# Editing a minibinder against nucleoside 2-deoxyribosyltransferase

The target is nucleoside 2-deoxyribosyltransferase from an unclassified Mesorhizobium.

Target sequence: MNAKIYLAGPDVFSAKSFELGEKKKEICSKYGLVGLYPTDVIKYDRPLSRFEQGLYAYDTMETAMNECDAAIVNMTPYHGPSMDAGSAFEMGYMRAQNKPIFAYSNDGRLFAERVVGFWDGKITIRDTGDREDPQGMQVEEHDMIDNLMMASAVARSTGVLVSGHTNPTDIYTALEYFERCVELAANWFRRIK

Starting binder sequence: SFNFIKIKIDDEEALEDTLEEVEEELEEAEKSDDEDAEEDKDRLEAIKEVVEDALEDVREKKQ

Computed backbone of the complex, before any changes:
């Protein structure tokens, strides 16, 4: 039986989403895995309001996650210095079911570096020694690629995060690190029962 | 036990360091009678295989 892998990430928001989804599923198949790309299972075949479409998509994604054996999560920052919020939710959902979380990022910077960059270096230092952004919020610093909840969920699951240099023009389309996650997942299900 | 292994897929030196770390953790797991030692060995073997494949790829690109 081939393991089914939930493919989480901001990929679904790309203009190239269909092409990315097909490539990701093809890579999964190459390693004997079945990739589930979230938008493939969402079909608006009757009129729905925008709100109703959101509820339907959530219900459909929840069902899809329940049917998967693992997740591969694209943690590349989206709409800010952190990963896609929807993907973070999906990571937590699958983690709570004790399913393995394989993760990658096409942005290798630590979270604190991303936040500092987001604010163009306009960071101050509190009396506590903590760094503070222009809105008075602490800069989280745990030497993690993202917020401690998401990075820790990966650490407490598979313990591996794949990242490296990615050409800025390819940050949302590069699949080299995704493929390493697929390879790891294949090895995982072959060795760990 | 290992807590977190970051794989920098395009960096031969970093991959060599990671492989060394994985092999050290495997040696520790093999000596351990801890109840999670067998699972740790399985995880580390899966990781090792990916690191080795990545090293092979980086070295081939340099040739």
């Amino acid at each position: 039986m081939n393991a089914k892998i939930y493919l989480a990430g901001p990929d679904v928001f790309s203009a190239k989403s269909f092409e990315l989804g097909e490539k990701k599923k093809e890579i999964c198949s190459k390693y004997g895995l079945v990739g589930l790309y979230p938008t493939d299972v969402i079909k608006y075949d009757r009129p729905l309001s925008r709100f109703e479409q959101g509820l339907y998509a959530y219900d459909t994604m929840e069902t899809a996650m329940n049917e998967c054996d693992a997740a591969i999560v694209n943690m590349t920052p989206y709409h800010g210095p952190s990963m896609d919020a929807g993907s973070a939710f999906e990571m937590g959902y699958m983690r709570a079911q004790n399913k393995p979380i394989f993760a990658y990022s096409n942005d290798g910077r630590l979270f604190a570096e991303r936040v500092v960059g987001f604010w163009d270096g306009k960071i101050t230092i509190r009396d506590t020694g903590d760094r503070e952004d222009p809105q008075g919020m602490q800069v989280e610093e745990h030497d993690m690629i993202d917020n401690l909840m998401m990075a820790s969920a990966v650490a407490r699951s598979t313990g591996v995060l794949v990242s490296g240099h990615t050409n800025p023009t390819d940050i949302y389309t590069a699949l080299e690190y995704f493929e390493r996650c697929v390879e790891l997942a294949a090895n995982w299900f072959r060795r760990i029962k | 036990s290992f807590n977190f292994i970051k794989i920098k897929i395009d960096d031969e030196e970093a991959l060599e360091d990671t492989l060394e770390e994985v092999e050290e953790e495997l040696e520790e797991a093999e000596k351990s009678d801890d109840e999670d030692a067998e699972e740790d060995k399985d995880r580390l073997e899966a990781i090792k295989e990916v690191v080795e494949d990545a090293l092979e790829d980086v070295r081939e690109k340099k040739q």

Every structure and outcome here comes from computational prediction, and nothing is measured in a lab.

## Variant 1: D42->L

D42->L, in the binder's second helix, outperforms the starting design in silico. The start has no reliable placement on the target, whereas this variant settles with L42 against target I192. A hydrophobic leucine plausibly suits that neighbor better than a charged aspartate. The variant becomes the running best.

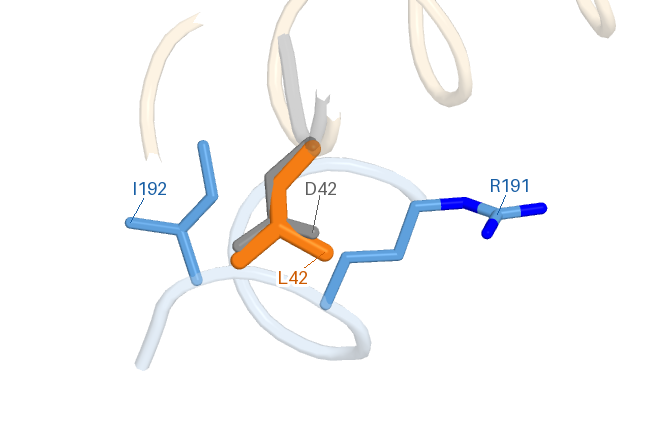
D42->L beside target R191 and I192, with the old side chain gray, the new one orange and target residues blue. These views use one predicted model apiece and draw its polar contacts as dashes; the text follows the consensus of the predictions, so the two can differ.

## Variant 2: R43->E and D53->I

With R43->E and D53->I, both in the second helix, predicted affinity decreases sharply. In the running best, binder R43 lies against target W188 and I192, and binder D53 meets target E183 despite their like charges. The variant has no dependable pose. Either edit could be responsible, and neither is kept.

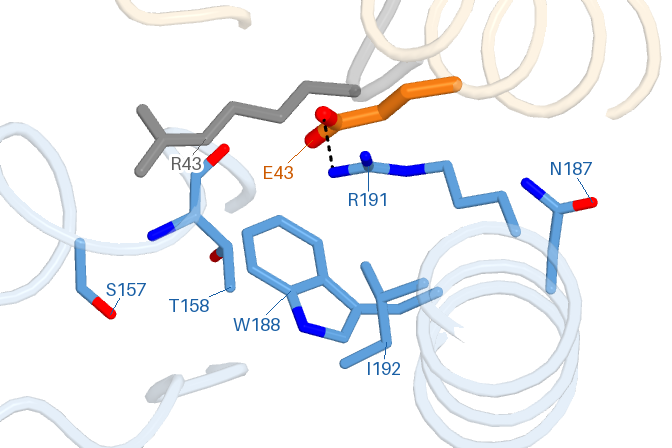
R43->E among target residues including W188, R191 and I192.

## Variant 3: N3->G and R43->K

The predicted effect of N3->G with R43->K is positive. Binder loop position 3 only grazes target G159, before and after. K43 preserves the contacts with target W188 and I192, probably because lysine, like arginine, has a long hydrocarbon stem. Elsewhere, binder D10 gains contact with target G164, while binder F4 loses target V160. These shifts do not single out either edit, and both carry forward.

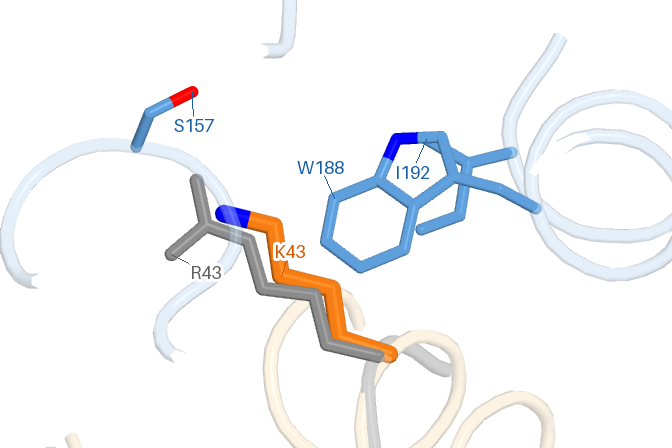
R43->K with target S157, W188 and I192.

## Variant 4: F4->M

F4->M, in the binder's N-terminal loop, leaves predicted affinity essentially unchanged. Both hydrophobic side chains touch target V154, A155 and G159, but methionine trades target L161 for V160. Binder D10 also loses contact with target G164 and H165. The running best keeps F4.

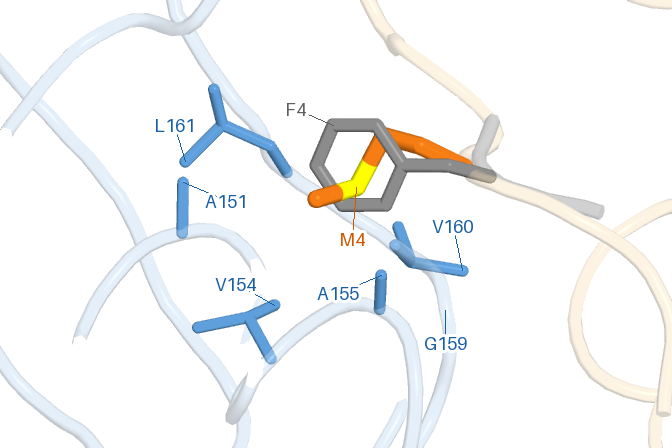
F4->M near target V154, A155, G159, V160 and L161.

## Variant 5: E45->W

E45->W, in the second helix, underperforms in silico. Binder E45 rests against target R191 and forms a salt bridge with it. Tryptophan keeps the contact but cannot pair with the charge, a likely reason for the decline. Binder I9 also loses contact with target E176. The edit is dropped.

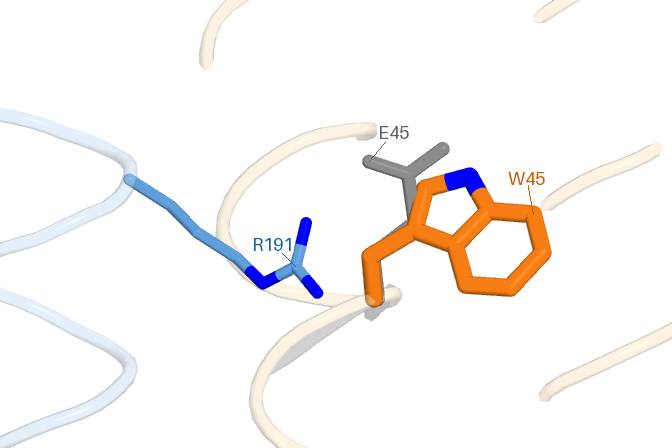
E45->W next to target R191.

## Variant 6: A54->Y

For A54->Y, farther along the same helix, the predicted effect is strongly negative. Binder A54 just brushes target R180, and with tyrosine there is no reliable bound arrangement. The large ring may not fit where a methyl group does, so alanine stays.

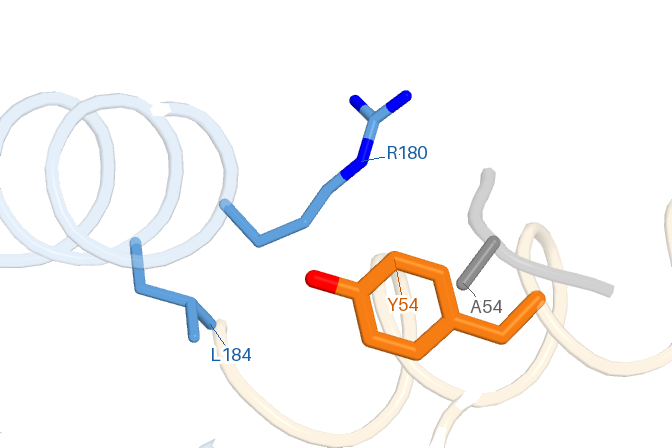
A54->Y with target R180 and L184.

## Variant 7: F4->Y and E49->I

Together, F4->Y and E49->I underperform the running best by a wide margin in silico. Binder F4 sits on target V154, A155, G159 and L161, while binder E49, in the second helix, forms salt bridges with target R190 and R191. The variant no longer docks convincingly. A hydroxyl on a nonpolar patch or the missing charge could explain this, and both edits are discarded.

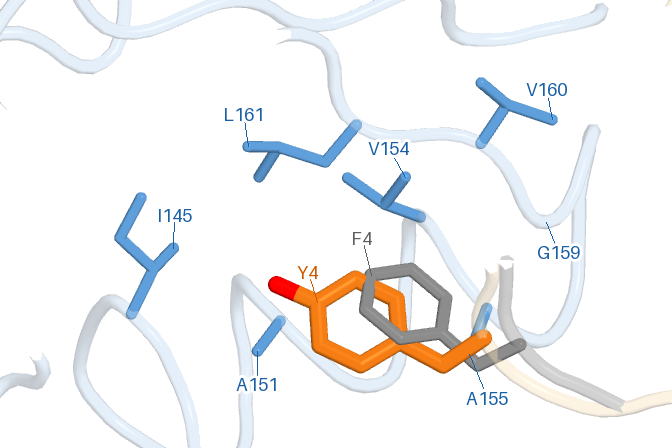
F4->Y among target residues including V154, A155, G159 and L161.

## Variant 8: E49->Y

Predicted affinity decreases steeply with E49->Y alone. Tyrosine cannot make glutamate's salt bridges to target R190 and R191, and the binder's placement becomes uncertain. This suggests that position 49 needs its negative charge, whose loss might also account for variant 7. E49 stays.

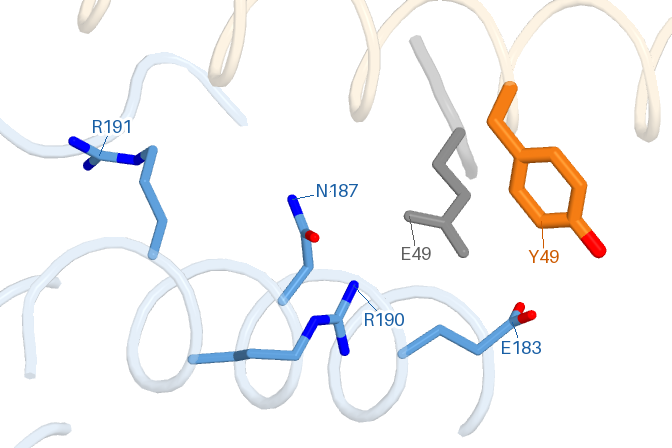
E49->Y with target E183, N187, R190 and R191.

## Variant 9: F2->W and I9->V

With the loop edits F2->W and I9->V, predicted affinity increases. Binder F2 skims target T158, and the larger W2 lightly reaches G159 too. Binder V9 retains the backbone hydrogen bond to target S163 and contacts with E176, Y177 and R180, but gives up V162. Binder D10 loses target G164 and H165. The contacts offer no clear explanation for the gain. Both edits enter the running best.

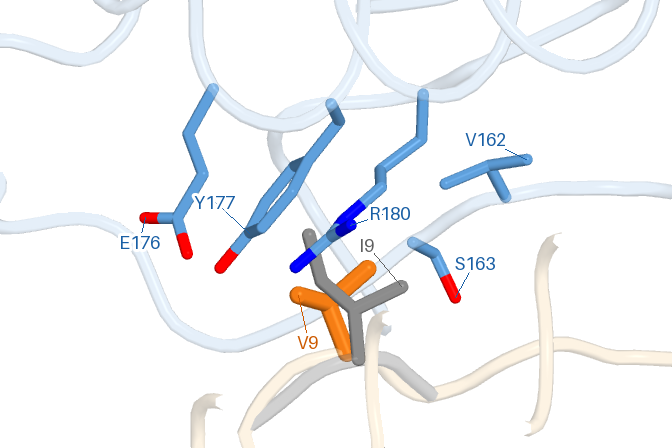
I9->V with target V162, S163, E176, Y177 and R180.

## Variant 10: D10->A

The loop edit D10->A has a strongly negative predicted effect. Binder D10 lies near target E176, so removing its charge might be expected to relieve repulsion, yet the variant has no trustworthy pose. The contacts do not explain this result, and D10 is retained.

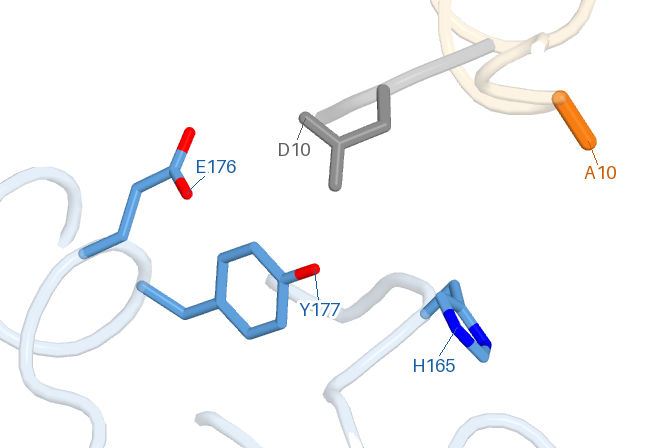
D10->A laid onto the earlier design's pose, near target H165, E176 and Y177.

## Variant 11: F4->M

F4->M, now made in a binder carrying W2 and V9, greatly outperforms the running best in silico. Methionine keeps phenylalanine's contacts with target V154, A155, G159 and L161 and adds V160. Binder W2 also settles against target G159 and hydrogen-bonds to the backbone of T158 and G159.

The same edit is neutral in variant 4, so its value depends on the surrounding sequence. Flexible methionine may let the loop seat W2 in a way that a rigid ring does not. M4 carries forward.

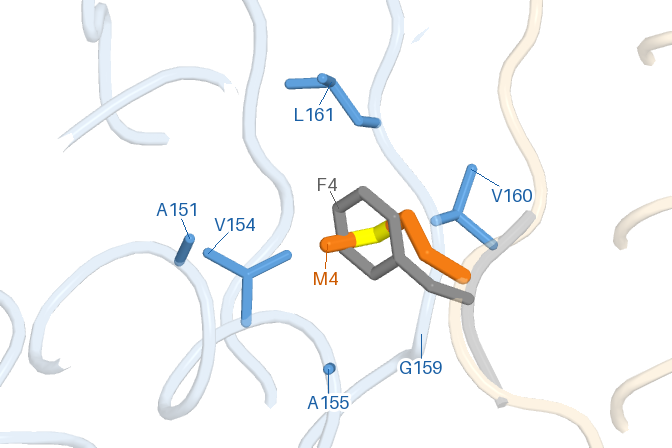
F4->M beside target A151, V154, A155, G159, V160 and L161.

## Variant 12: K31->E

The predicted effect of K31->E, in the first helix, is neutral. Neither side chain has a lasting contact with the target, which probably explains why reversing the charge matters so little. The edit is not adopted.

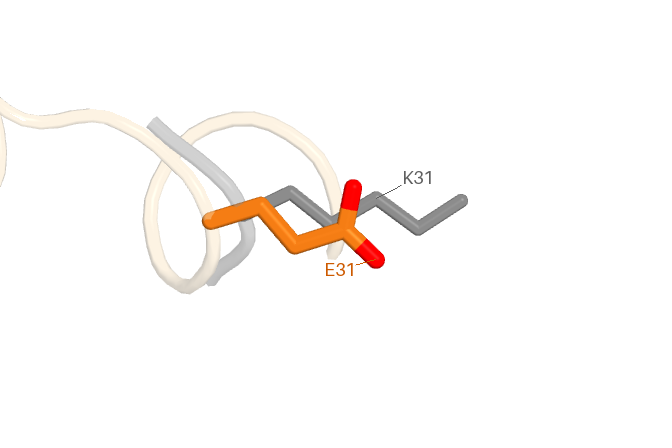
K31->E, with no target residue close enough to draw.

## Variant 13: K8->E

K8->E, in the binder's strand, performs about as well as the running best in silico. Lysine has only a glancing contact with target S163, and glutamate grazes S163 and H165. Binder D11 gains contact with target H165. Position 8 appears peripheral enough to accept either charge, and K8 remains.

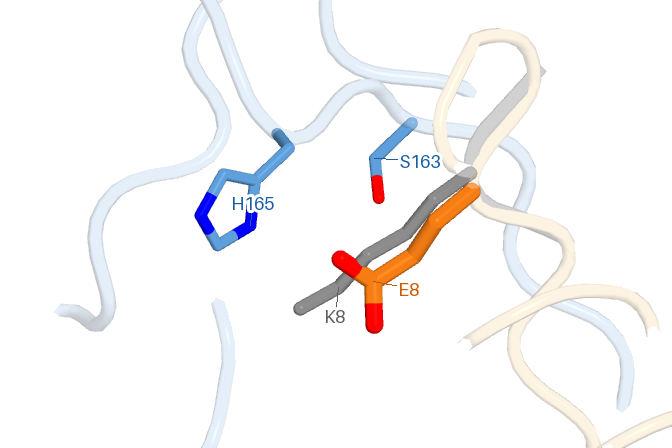
K8->E near target S163 and H165.

## Variant 14: V9->I and E45->D

Combining V9->I with E45->D decreases predicted affinity. Binder I9 keeps valine's contacts and adds target V162 and R180. Binder D45 still touches target R191 but loses the salt bridge, perhaps because aspartate is too short. That reading agrees with variant 5, although the edits are not separated here. Neither is kept.

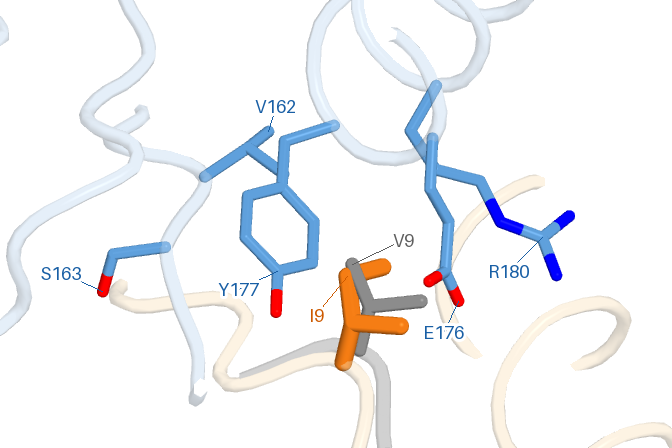
V9->I with target V162, S163, E176, Y177 and R180.

## Variant 15: M4->Q and K6->Y

M4->Q with K6->Y has a negative predicted effect. Binder Q4 touches target A155 and hydrogen-bonds to the G159 backbone, but loses V154, V160 and L161. Binder W2 loses its hydrogen bond to target G159. In the binder's strand, K6 only skims target L110, D143 and L161, whereas Y6 rests against L161. Binder I47 gains target W188. The cost of a polar residue on the nonpolar patch may outweigh these additions, though Y6 could also contribute. Both edits are dropped.

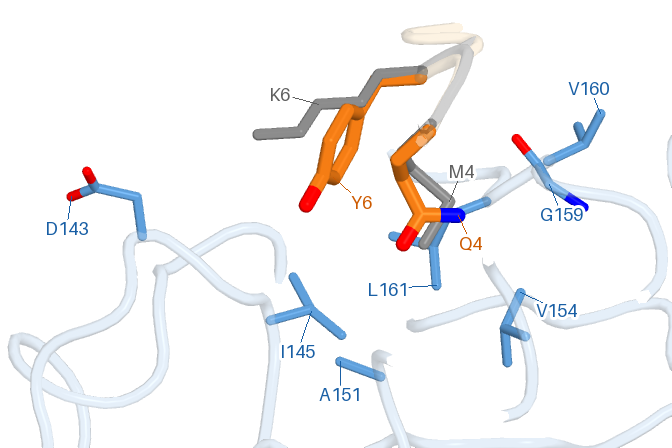
M4->Q and K6->Y among target residues including D143, V154, G159, V160 and L161.

## Variant 16: W2->F and M4->F

Under W2->F and M4->F, predicted affinity decreases greatly. Binder F2, which lacks tryptophan's ring NH, merely brushes target T158, and the hydrogen bonds to the T158 and G159 backbone disappear. Binder F4 loses target V160, and binder I47 loses target L184. This fits cooperation between W2 and M4 without revealing each one's share. The running best stands.

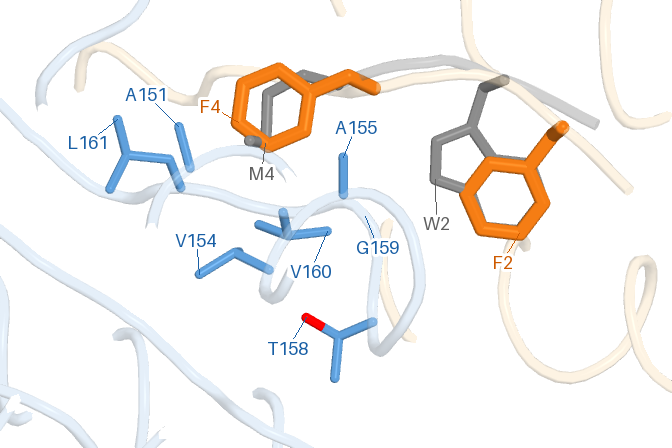
W2->F and M4->F near target residues including V154, T158, G159, V160 and L161.

## The overall best design

Variant 11 is the overall best and far outperforms the start in silico. It carries F2->W, N3->G, F4->M, I9->V, D42->L and R43->K.

Final binder sequence: SWGMIKIKVDDEEALEDTLEEVEEELEEAEKSDDEDAEEDKLKLEAIKEVVEDALEDVREKKQ

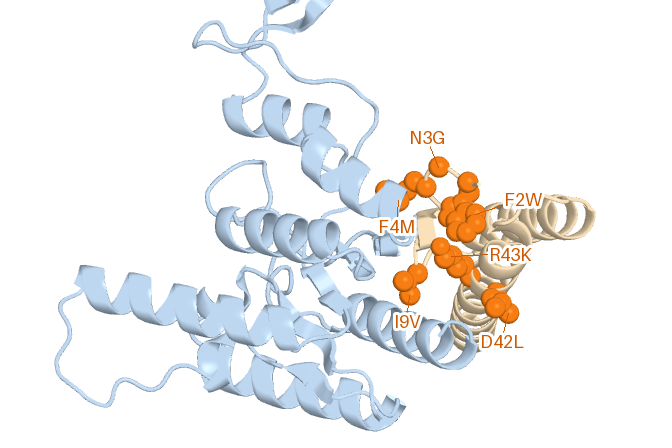
The final complex, with the target pale blue, the binder pale orange and side chains that differ from the start as orange spheres.

## What this target wants from a binder

The predictions favor a binder that pairs with the target's strand and lays a helix alongside the target's helix. Binder I5, I7 and V9 form backbone hydrogen bonds along target G159, L161 and S163. Next to them, the favored combination is tryptophan at position 2, bonding to the target's backbone, and flexible, nonpolar methionine at position 4, covering the patch from target V154 to L161.

On the binder's second helix, the predictions favor leucine at 42 and a long, positive side chain at 43, near target W188, R191 and I192. They favor glutamates at 45 and 49, reaching target R191 and, from 49, R190. Binder A46, I47 and V50 add close contacts, while D57 and K61 form salt bridges with target R180 and E176 respectively, though no variant tests these positions.

The predictions argue against removing the charge at binder position 45 or 49, putting a bulky ring at 54, or replacing D10 with alanine. Shortening E45 and making position 4 polar also look unfavorable, but that evidence comes only from paired edits.